Engineer: The target is a DUF6883 domain-containing protein from Methylobacteriaceae.

Target sequence: MIDEGWWPVLEIPDGKLVDYLLNPEHPTGGPKARFFLSFGFDRSRPQELGRALLAQADALYGTEALRLVQVDGRVRLVVEGPIAAPDGRRPRVRVVWQQQAAIAWRLITAVPLTR

Starting nanobody, numbered sequentially along the chain: EVQLVESGGGVVQPGGSLRLSCAASGFTISTDFMYWYRQAAGIERELIARIFLDGTTRYVDSVKGRFTISRDNSENTMYLQMNSLRAEDTGLYYCAALAGSPRRASFELYWGQGTLVTVSS

Folding the sequences together gives this model.
């Protein structure tokens, strides 16, 4: 689906890493945060998770692991596959990006795959 | 606070070469994702090349073997060497970076203003 000459710009908004995906006390994100923390990601170094999520999309570009889907009139890019964790493991996660403008997409969430 | 300034564009004949520079300030290029994009008239910007933290590079097929992305971390500058230029390479060339800040804990794309490359006889 994604053309080799077309690549959305994938951004991670302020708050997604520290306040949500790495916050074990977040009302809905807590279990996700506990998952990432268990692989050696750290709230004091949120950039490590951010880089891992961005690198996943780059590694899977042009494969079946990237899918465009529509949710409530919005286009989302769903990326499923391994990420490189600080402890050397490669947990599999589903990462969801949502289109905000023609060339700007933003991180919505990242969840463990239930295998 | 984050700035990217492109330079090196110009007019060249088909088959010629140009070297574009992207000087970065407000962040360290070695810690973030860096890209080159181009935009021809009436077309959306397209990614043409990228360089990762480990020095790995990727190119779209239309420029493979002709364009080389590199960086000089001591000068905080990324380059695009363009060889064997064709008329279809004409366009506005942008560098871009997903620059993160420890305080903000975000990854936002920053763009330069672009440098024009014209390939014509």
């Amino acid at each position: 689906m994604i053309d080799e000459g077309w690549w959305p710009v994938l951004e991670i908004p302020d708050g997604k890493l520290v306040d949500y995906l790495l916050n074990p006390e977040h009302p809905t994100g807590g279990p996700k945060a506990r998952f990432f923390l268990s692989f050696g990601f750290d709230r004091s170094r949120p950039q490590e998770l951010g880089r891992a999520l961005l690198a996943q999309a780059d590694a899977l570009y042009g494969t079946e692991a990237l899918r465009l889907v529509q949710v409530d009139g919005r286009v989302r890019l769903v990326v499923e596959g391994p990420i490189a964790a600080p402890d050397g493991r490669r947990p599999r996660v589903r990462v969801v990006w949502q289109q905000q403008a023609a060339i700007a997409w933003r991180l919505i969430t990242a969840v463990p795959l239930t295998r | 606070e984050v700035q990217l300034v492109e330079s090196g564009g110009g007019v060249v004949q088909p088959g010629g070469s140009l070297r574009l520079s992207c000087a970065a300030s407000g962040f360290t290029i070695s810690t973030d994702f860096m890209y080159w994009y181009r935009q021809a008239a009436g077309i959306e910007r397209e990614l043409i090349a990228r360089i990762f933290l480990d020095g790995t590079t990727r190119y779209v097929d239309s420029v493979k073997g002709r364009f080389t992305i590199s960086r000089d971390n001591s000068e905080n500058t990324m380059y695009l060497q363009m060889n064997s230029l064709r008329a279809e390479d004409t366009g506005l060339y942008y560098c871009a970076a997903l620059a993160g800040s420890p305080r903000r804990a975000s990854f936002e794309l920053y763009w330069g203003q672009g440098t024009l490359v014209t390939v014509s006889s």

Analyst: All structures and effects on binding here are computed, not measured.

Engineer: What does Thr31Asp/Glu108Lys do, in the binder's CDR1 and CDR3?

Analyst: This mutant is predicted to bind about as well as the start, which stays the running best. Asp31 keeps threonine's backbone hydrogen bond to target Arg51, a bond that needs no particular side chain. Position 108 only grazes the target with either charge, while binder Arg104 and Ser106 gain contacts with target Asp14.

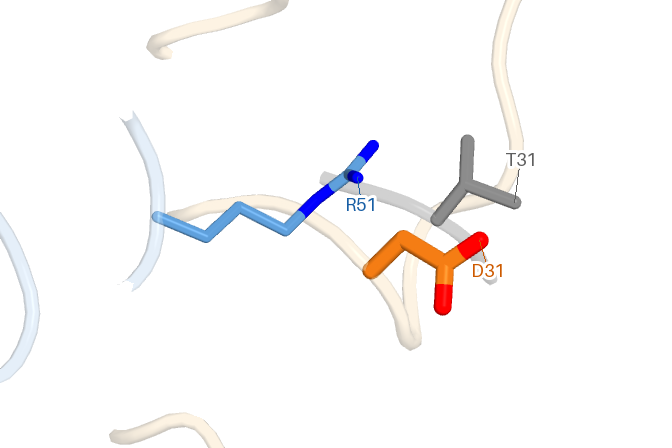
Thr31Asp beside target Arg51, with the old side chain gray, the new one orange and the target's residues blue. These views use one predicted model apiece and draw its polar contacts as dashes; the description keeps to bonds found in a majority of the models.

Engineer: And Ser106Ile, in CDR3?

Analyst: It is predicted to bind far worse. Both side chains rest against target Asp14, and binder Val60 gains contact with target Gly5. No lost contact explains the drop, though a branched hydrocarbon may suit the charged aspartate less than a small hydroxyl does.

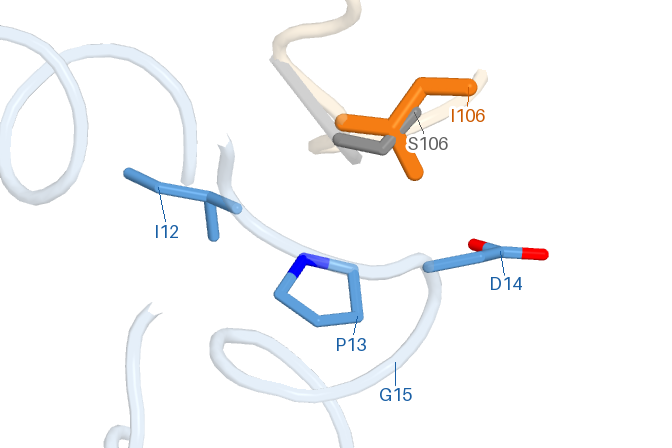
Ser106Ile with target Ile12, Pro13, Asp14 and Gly15.

Engineer: How does Phe33Leu/Tyr35His fare in CDR1?

Analyst: Predicted binding is worse. Phe33 lies against Leu54 and Ala55 on a target helix, and the smaller leucine loses that contact. His35 just brushes target Val9, where tyrosine has no steady partner. Binder Arg104 gains a salt bridge to target Asp14. The lost helix packing is a likely cause, but the swaps are not separated.

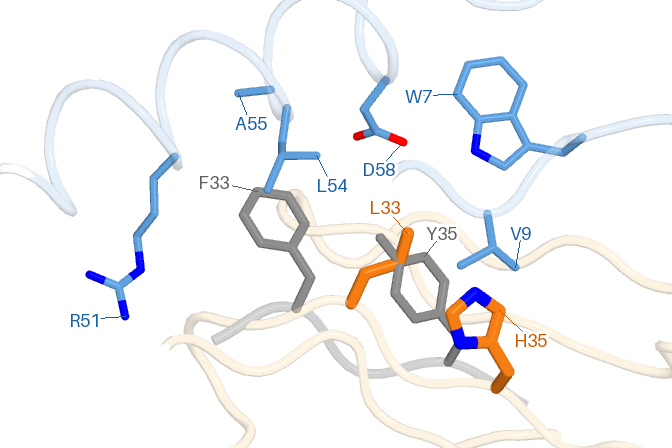
Phe33Leu/Tyr35His with target residues including Val9, Leu54 and Ala55.

Engineer: What about Arg58Val, in CDR2?

Analyst: Predicted binding is essentially unchanged, so the swap is not kept. Arginine leans on target Tyr61, whereas valine meets target Trp7, and binder Arg104 gains a salt bridge to target Asp14. The gains may offset the loss.

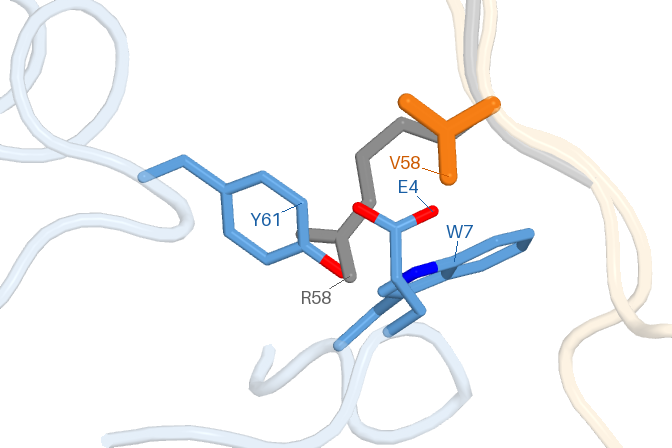
Arg58Val near target Glu4, Trp7 and Tyr61, with the old binder laid onto the new pose.

Engineer: What comes of Thr31Trp/Phe107Ser, in CDR1 and CDR3?

Analyst: The mutant is predicted to bind far worse, and it cannot be placed reliably on the target. Phe107 nestles among target Ile12, Leu17, Gln47, Gly50, Arg51 and Leu54, with a backbone-to-backbone hydrogen bond to Ile12. Serine would probably leave that pocket empty, though the bulky Trp31 may also contribute.

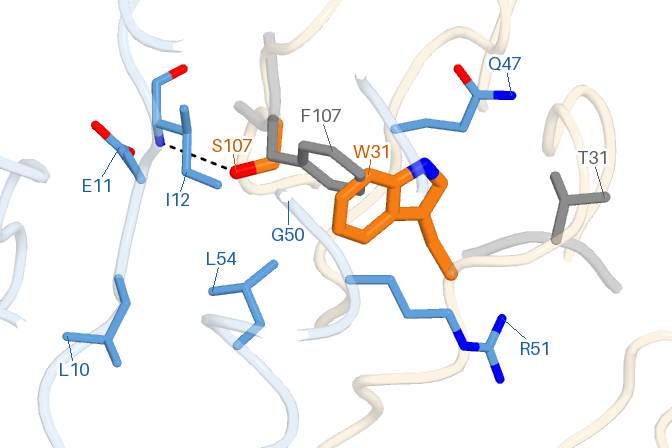
Thr31Trp/Phe107Ser with target residues including Ile12, Arg51 and Leu54.

Engineer: And Thr31Glu/Ser101Thr, in the same loops?

Analyst: It is predicted to bind about the same, so the start remains the running best. Glu31 keeps the backbone bond to target Arg51 and adds packing there, and binder Leu98 reaches target Glu11, with no evident benefit. Thr101, like serine, only skims target Gln47.

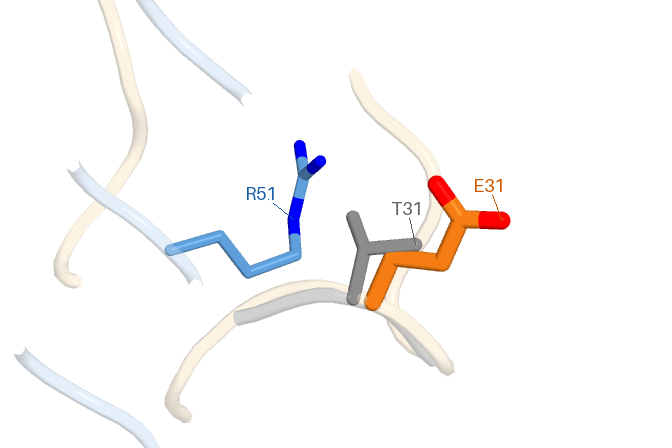
Thr31Glu beside target Arg51, with the old binder overlaid on the new pose.

Engineer: What does Phe107Leu/Leu109Lys do in CDR3?

Analyst: Binding is predicted to be far worse, with no dependable bound arrangement. In the running best, Phe107 fills its pocket, while Leu109 covers target Val9 and makes a backbone hydrogen bond to target Glu11. Shrinking one hydrophobic side chain and charging the other plausibly loosens the hold on this target strand.

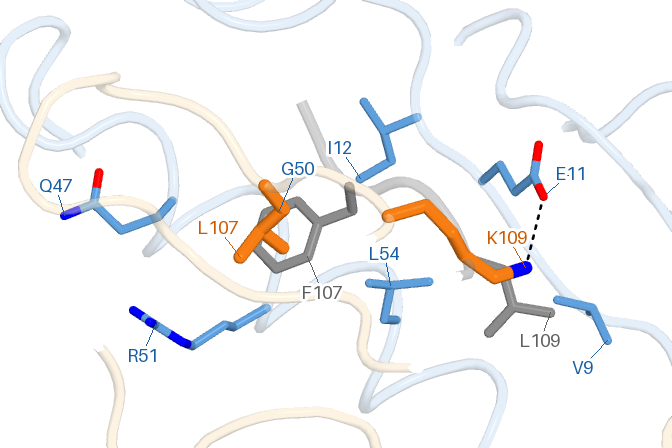
Phe107Leu/Leu109Lys with target residues including Val9, Glu11 and Ile12.

Engineer: How about Ala105Gly, also in CDR3?

Analyst: This one is predicted to bind better and becomes the running best. Both residues touch the target only lightly, around Leu17 and Pro46. The gains lie elsewhere: binder Arg104 packs against target Asp14 and forms a salt bridge with it, and binder Leu98 meets target Glu11. Glycine's small size and backbone freedom may let the loop settle more comfortably.

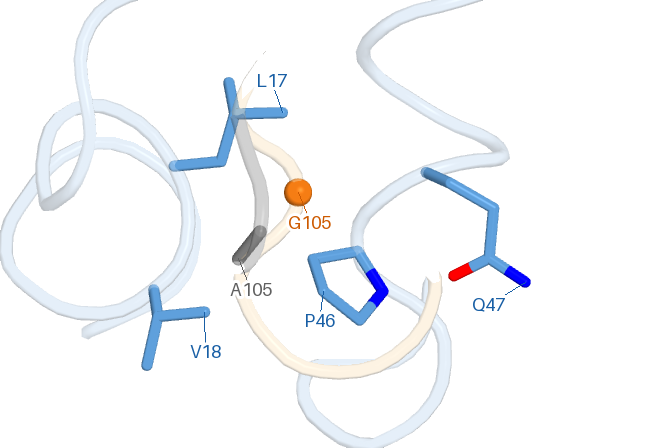
Ala105Gly with target Leu17, Val18, Pro46 and Gln47.

Engineer: And Gly100Ala/Arg103Pro, in that loop?

Analyst: The pair is predicted to bind better, and both swaps join Gly105 in the running best. Ala100 brushes target Gln47 and Arg51, where glycine has no steady contact. Pro103 keeps arginine's faint touch on target Pro46 but not on Val18. Such light contacts explain little. Both swaps restrict the backbone, so either might help hold the loop in shape.

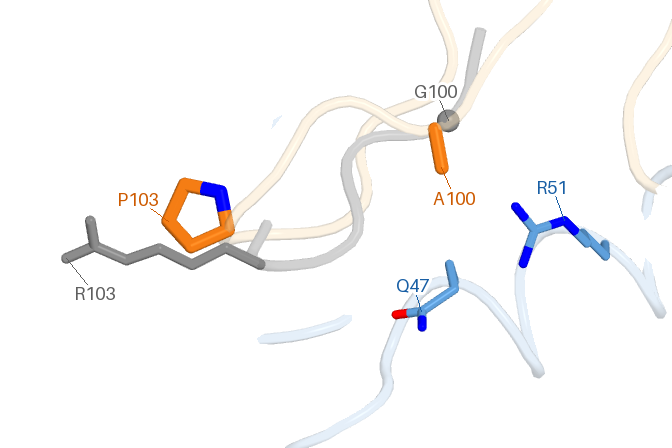
Gly100Ala/Arg103Pro with target Gln47 and Arg51.

Engineer: What happens with Phe107Ile alone?

Analyst: It is predicted to bind worse. Isoleucine keeps the backbone bond to target Ile12 and most of the pocket but misses target Gln47, and binder Leu98 loses target Glu11. Being hydrophobic appears insufficient without the ring's reach and flat shape.

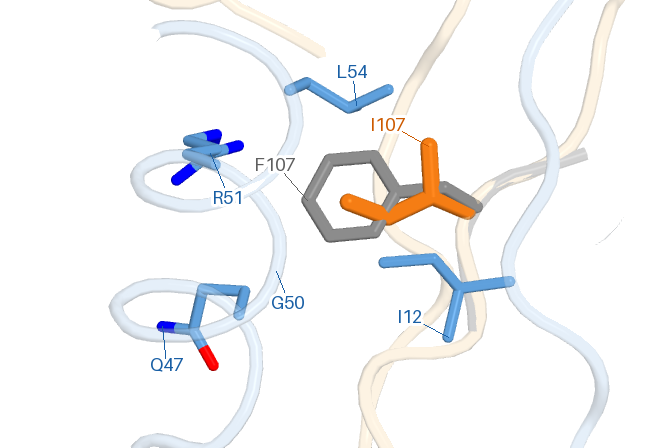
Phe107Ile among target Ile12, Gln47, Gly50, Arg51 and Leu54.

Engineer: What about Leu53Ser/Arg58Val, in CDR2?

Analyst: Worse binding is predicted. Leu53 covers target Ala55, and Arg58 now lies against target Trp7 and Tyr61, but neither replacement holds a steady contact. Arg58Val alone is neutral in the starting design, which points toward Leu53Ser, although the background differs.

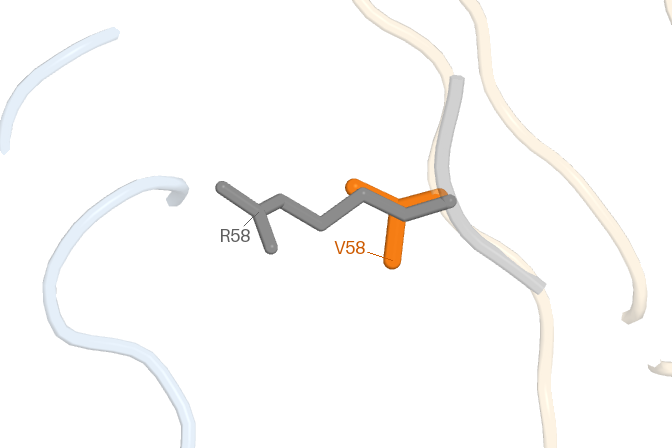
Arg58Val with the old binder laid onto the new pose and no target residue close enough to draw.

Engineer: How does Phe107His fare?

Analyst: This mutant is predicted to bind worse. Histidine keeps the backbone bond but loses packing against target Arg51. Binder Phe52 and Leu98 also lose contacts, while binder Ile29 meets target Gln47 and binder Arg58 bonds to target Asp58. A smaller, more polar ring seems a poorer match for the pocket.

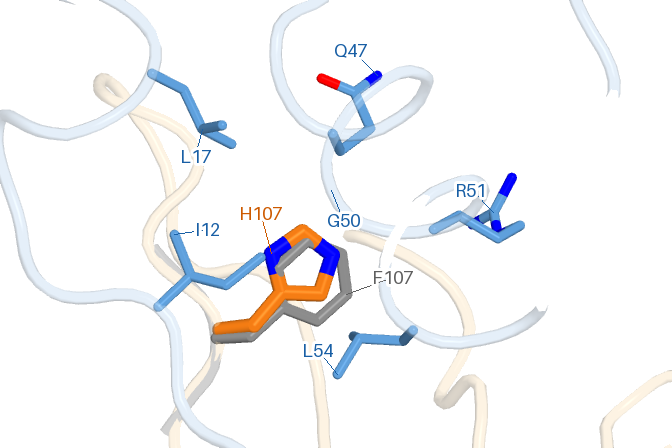
Phe107His with target residues including Ile12, Gln47, Arg51 and Leu54.

Engineer: And Arg104Leu/Phe107Asn, in CDR3?

Analyst: Predicted binding is far worse, and the mutant's placement is uncertain. In the running best, Arg104 forms salt bridges with target Asp14 and Asp19 and rests on target Val18. Leucine cannot pair with those acids, and asparagine is small and polar for the pocket, so both swaps could contribute.

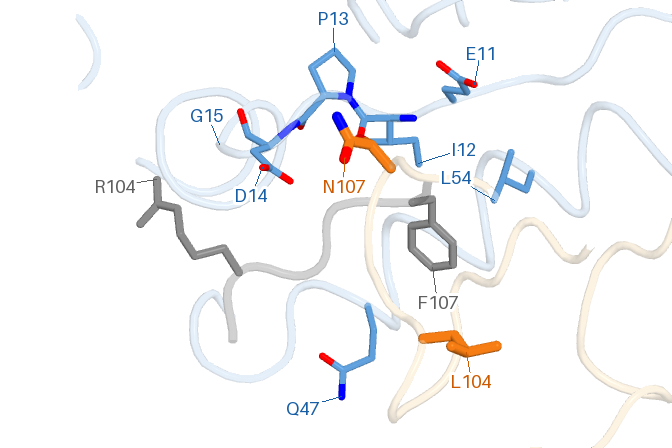
Arg104Leu/Phe107Asn with target residues including Ile12, Asp14 and Leu54.

Engineer: What does Gly105Leu/Phe107Trp do?

Analyst: It is predicted to bind far worse. Leu105 presses on target Pro46, which glycine only grazes. Trp107 keeps the backbone bond but loses target Gln47. The added bulk may keep the loop from seating well, though neither swap can be singled out.

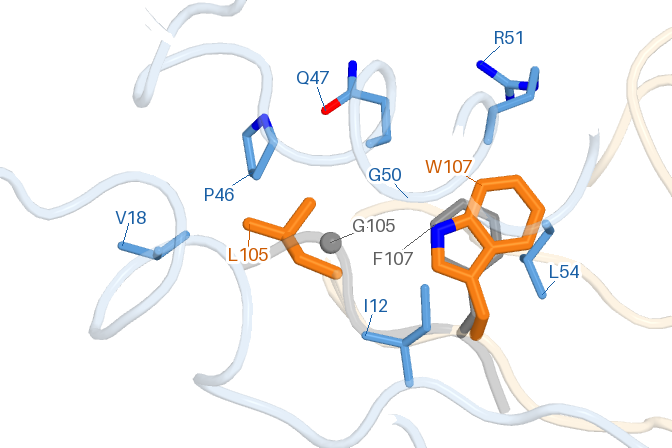
Gly105Leu/Phe107Trp with target residues including Ile12, Pro46 and Gln47.

Engineer: How about Phe107Val/Leu109Trp?

Analyst: The prediction is for far worse binding. Val107 retains only packing against target Ile12 and loses the backbone bond. Trp109 spreads over target Val9, Leu10 and Glu11, hydrogen bonding to Leu10's backbone instead of to Glu11. Binder Leu98 and Ser106 lose contacts too. Covering more of the strand apparently cannot make up for these losses.

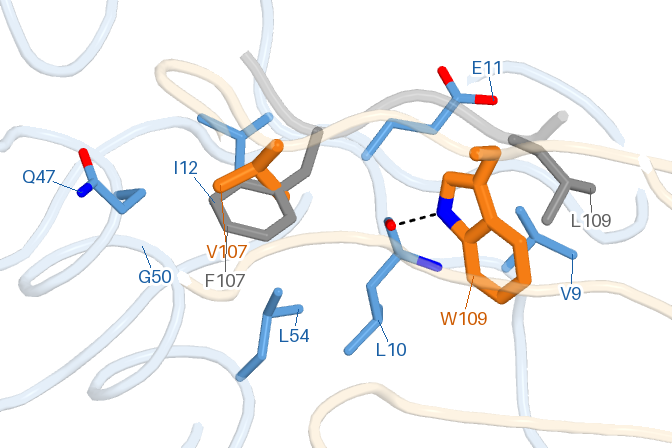
Phe107Val/Leu109Trp with target residues including Val9, Leu10, Glu11 and Ile12.

Engineer: What comes of Thr31Asp/Leu98Val, in CDR1 and CDR3?

Analyst: The mutant is predicted to bind better and becomes the running best. Asp31 keeps the backbone bond to target Arg51 but sheds threonine's packing. Leu98 lies against target Glu11 and Leu54, whereas valine only skims the surface. Meanwhile binder Leu109 gains packing with target Glu11, and framework Trp111 with target Ile103. Thr31Asp is neutral alongside Glu108Lys, so the smaller valine may be letting its neighbours settle, but no mutant isolates it.

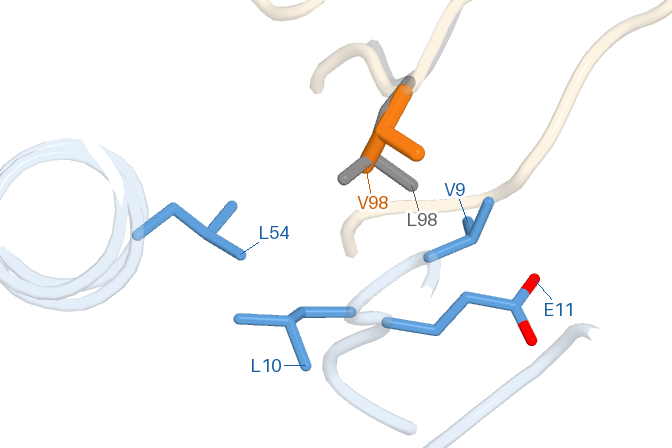
Leu98Val with target Val9, Leu10, Glu11 and Leu54.

Engineer: And Ser101Asn, in CDR3?

Analyst: It is predicted to bind far worse. Serine has no steady contact here, and asparagine merely brushes target Gln47 and Arg51. Binder Phe33 and Phe52 lose target Asp58 and Tyr61 respectively, while binder Glu108 gains target Pro13. That suggests a shifted binder, but the contacts do not explain so large a drop.

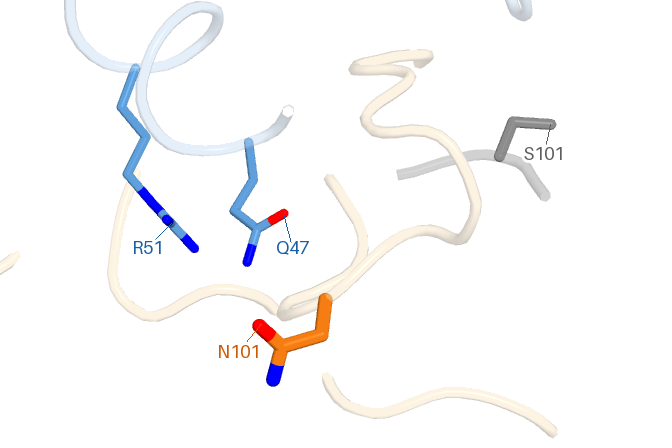
Ser101Asn near target Gln47 and Arg51, with the old binder overlaid on the new pose.

Engineer: What about Phe107Val/Leu109Val?

Analyst: This pair is predicted to bind far worse. Val107 reaches only target Ile12 and Gly50, and Val109 still covers target Val9 and Glu11, but both lose their backbone bonds. Despite some new packing elsewhere, the salt bridges of binder Asp32 and Arg104 also disappear. The shorter side chains may pull CDR3 out of alignment with the target strand.

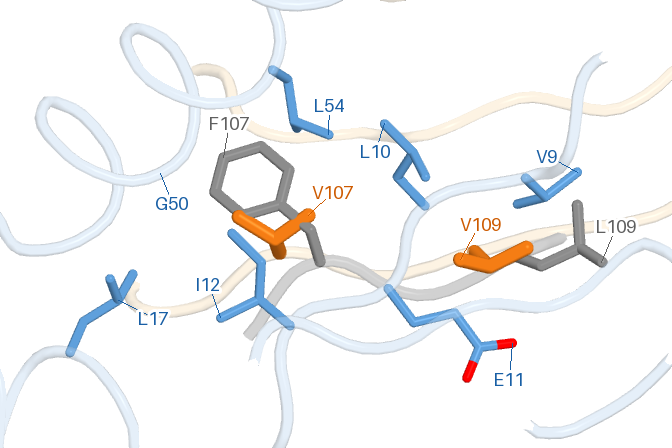
Phe107Val/Leu109Val with target residues including Val9, Glu11, Ile12 and Gly50.

Engineer: Which design is best overall?

Analyst: The one carrying Thr31Asp/Leu98Val/Gly100Ala/Arg103Pro/Ala105Gly. It is predicted to bind far better than the start, with a confidently modelled interface.

Its sequence is: EVQLVESGGGVVQPGGSLRLSCAASGFTISDDFMYWYRQAAGIERELIARIFLDGTTRYVDSVKGRFTISRDNSENTMYLQMNSLRAEDTGLYYCAAVAASPPRGSFELYWGQGTLVTVSS

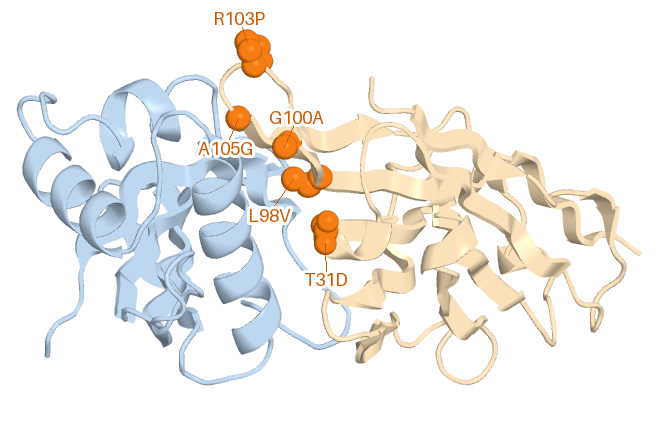
The whole final complex, with the target pale blue, the binder pale orange and side chains that differ from the start as orange spheres.

Engineer: So what does this target want from a binder?

Analyst: The predictions favor phenylalanine at binder position 107, filling the pocket between target Ile12 and the helix bearing Gln47 to Leu54. Binder Phe107 and Leu109 also hold the target strand through backbone hydrogen bonds. Hydrophobic binder residues Phe33, Phe52 and Leu53 cover target Leu54, Ala55, Asp58 and Tyr61. Complementary charges surround them: binder Asp32 pairs with target Arg51, binder Arg50 with target Asp58, and binder Arg104 with target Asp14 and Asp19.

The predicted gains come with swaps to lightly contacting CDR3 residues: Gly105, Ala100 together with Pro103, and Val98 together with CDR1's Asp31. The predictions favor keeping serine at binder positions 101 and 106, avoiding asparagine and isoleucine there respectively. They also argue against replacing Phe107 or trimming the hydrophobic side chains that cover the target helix.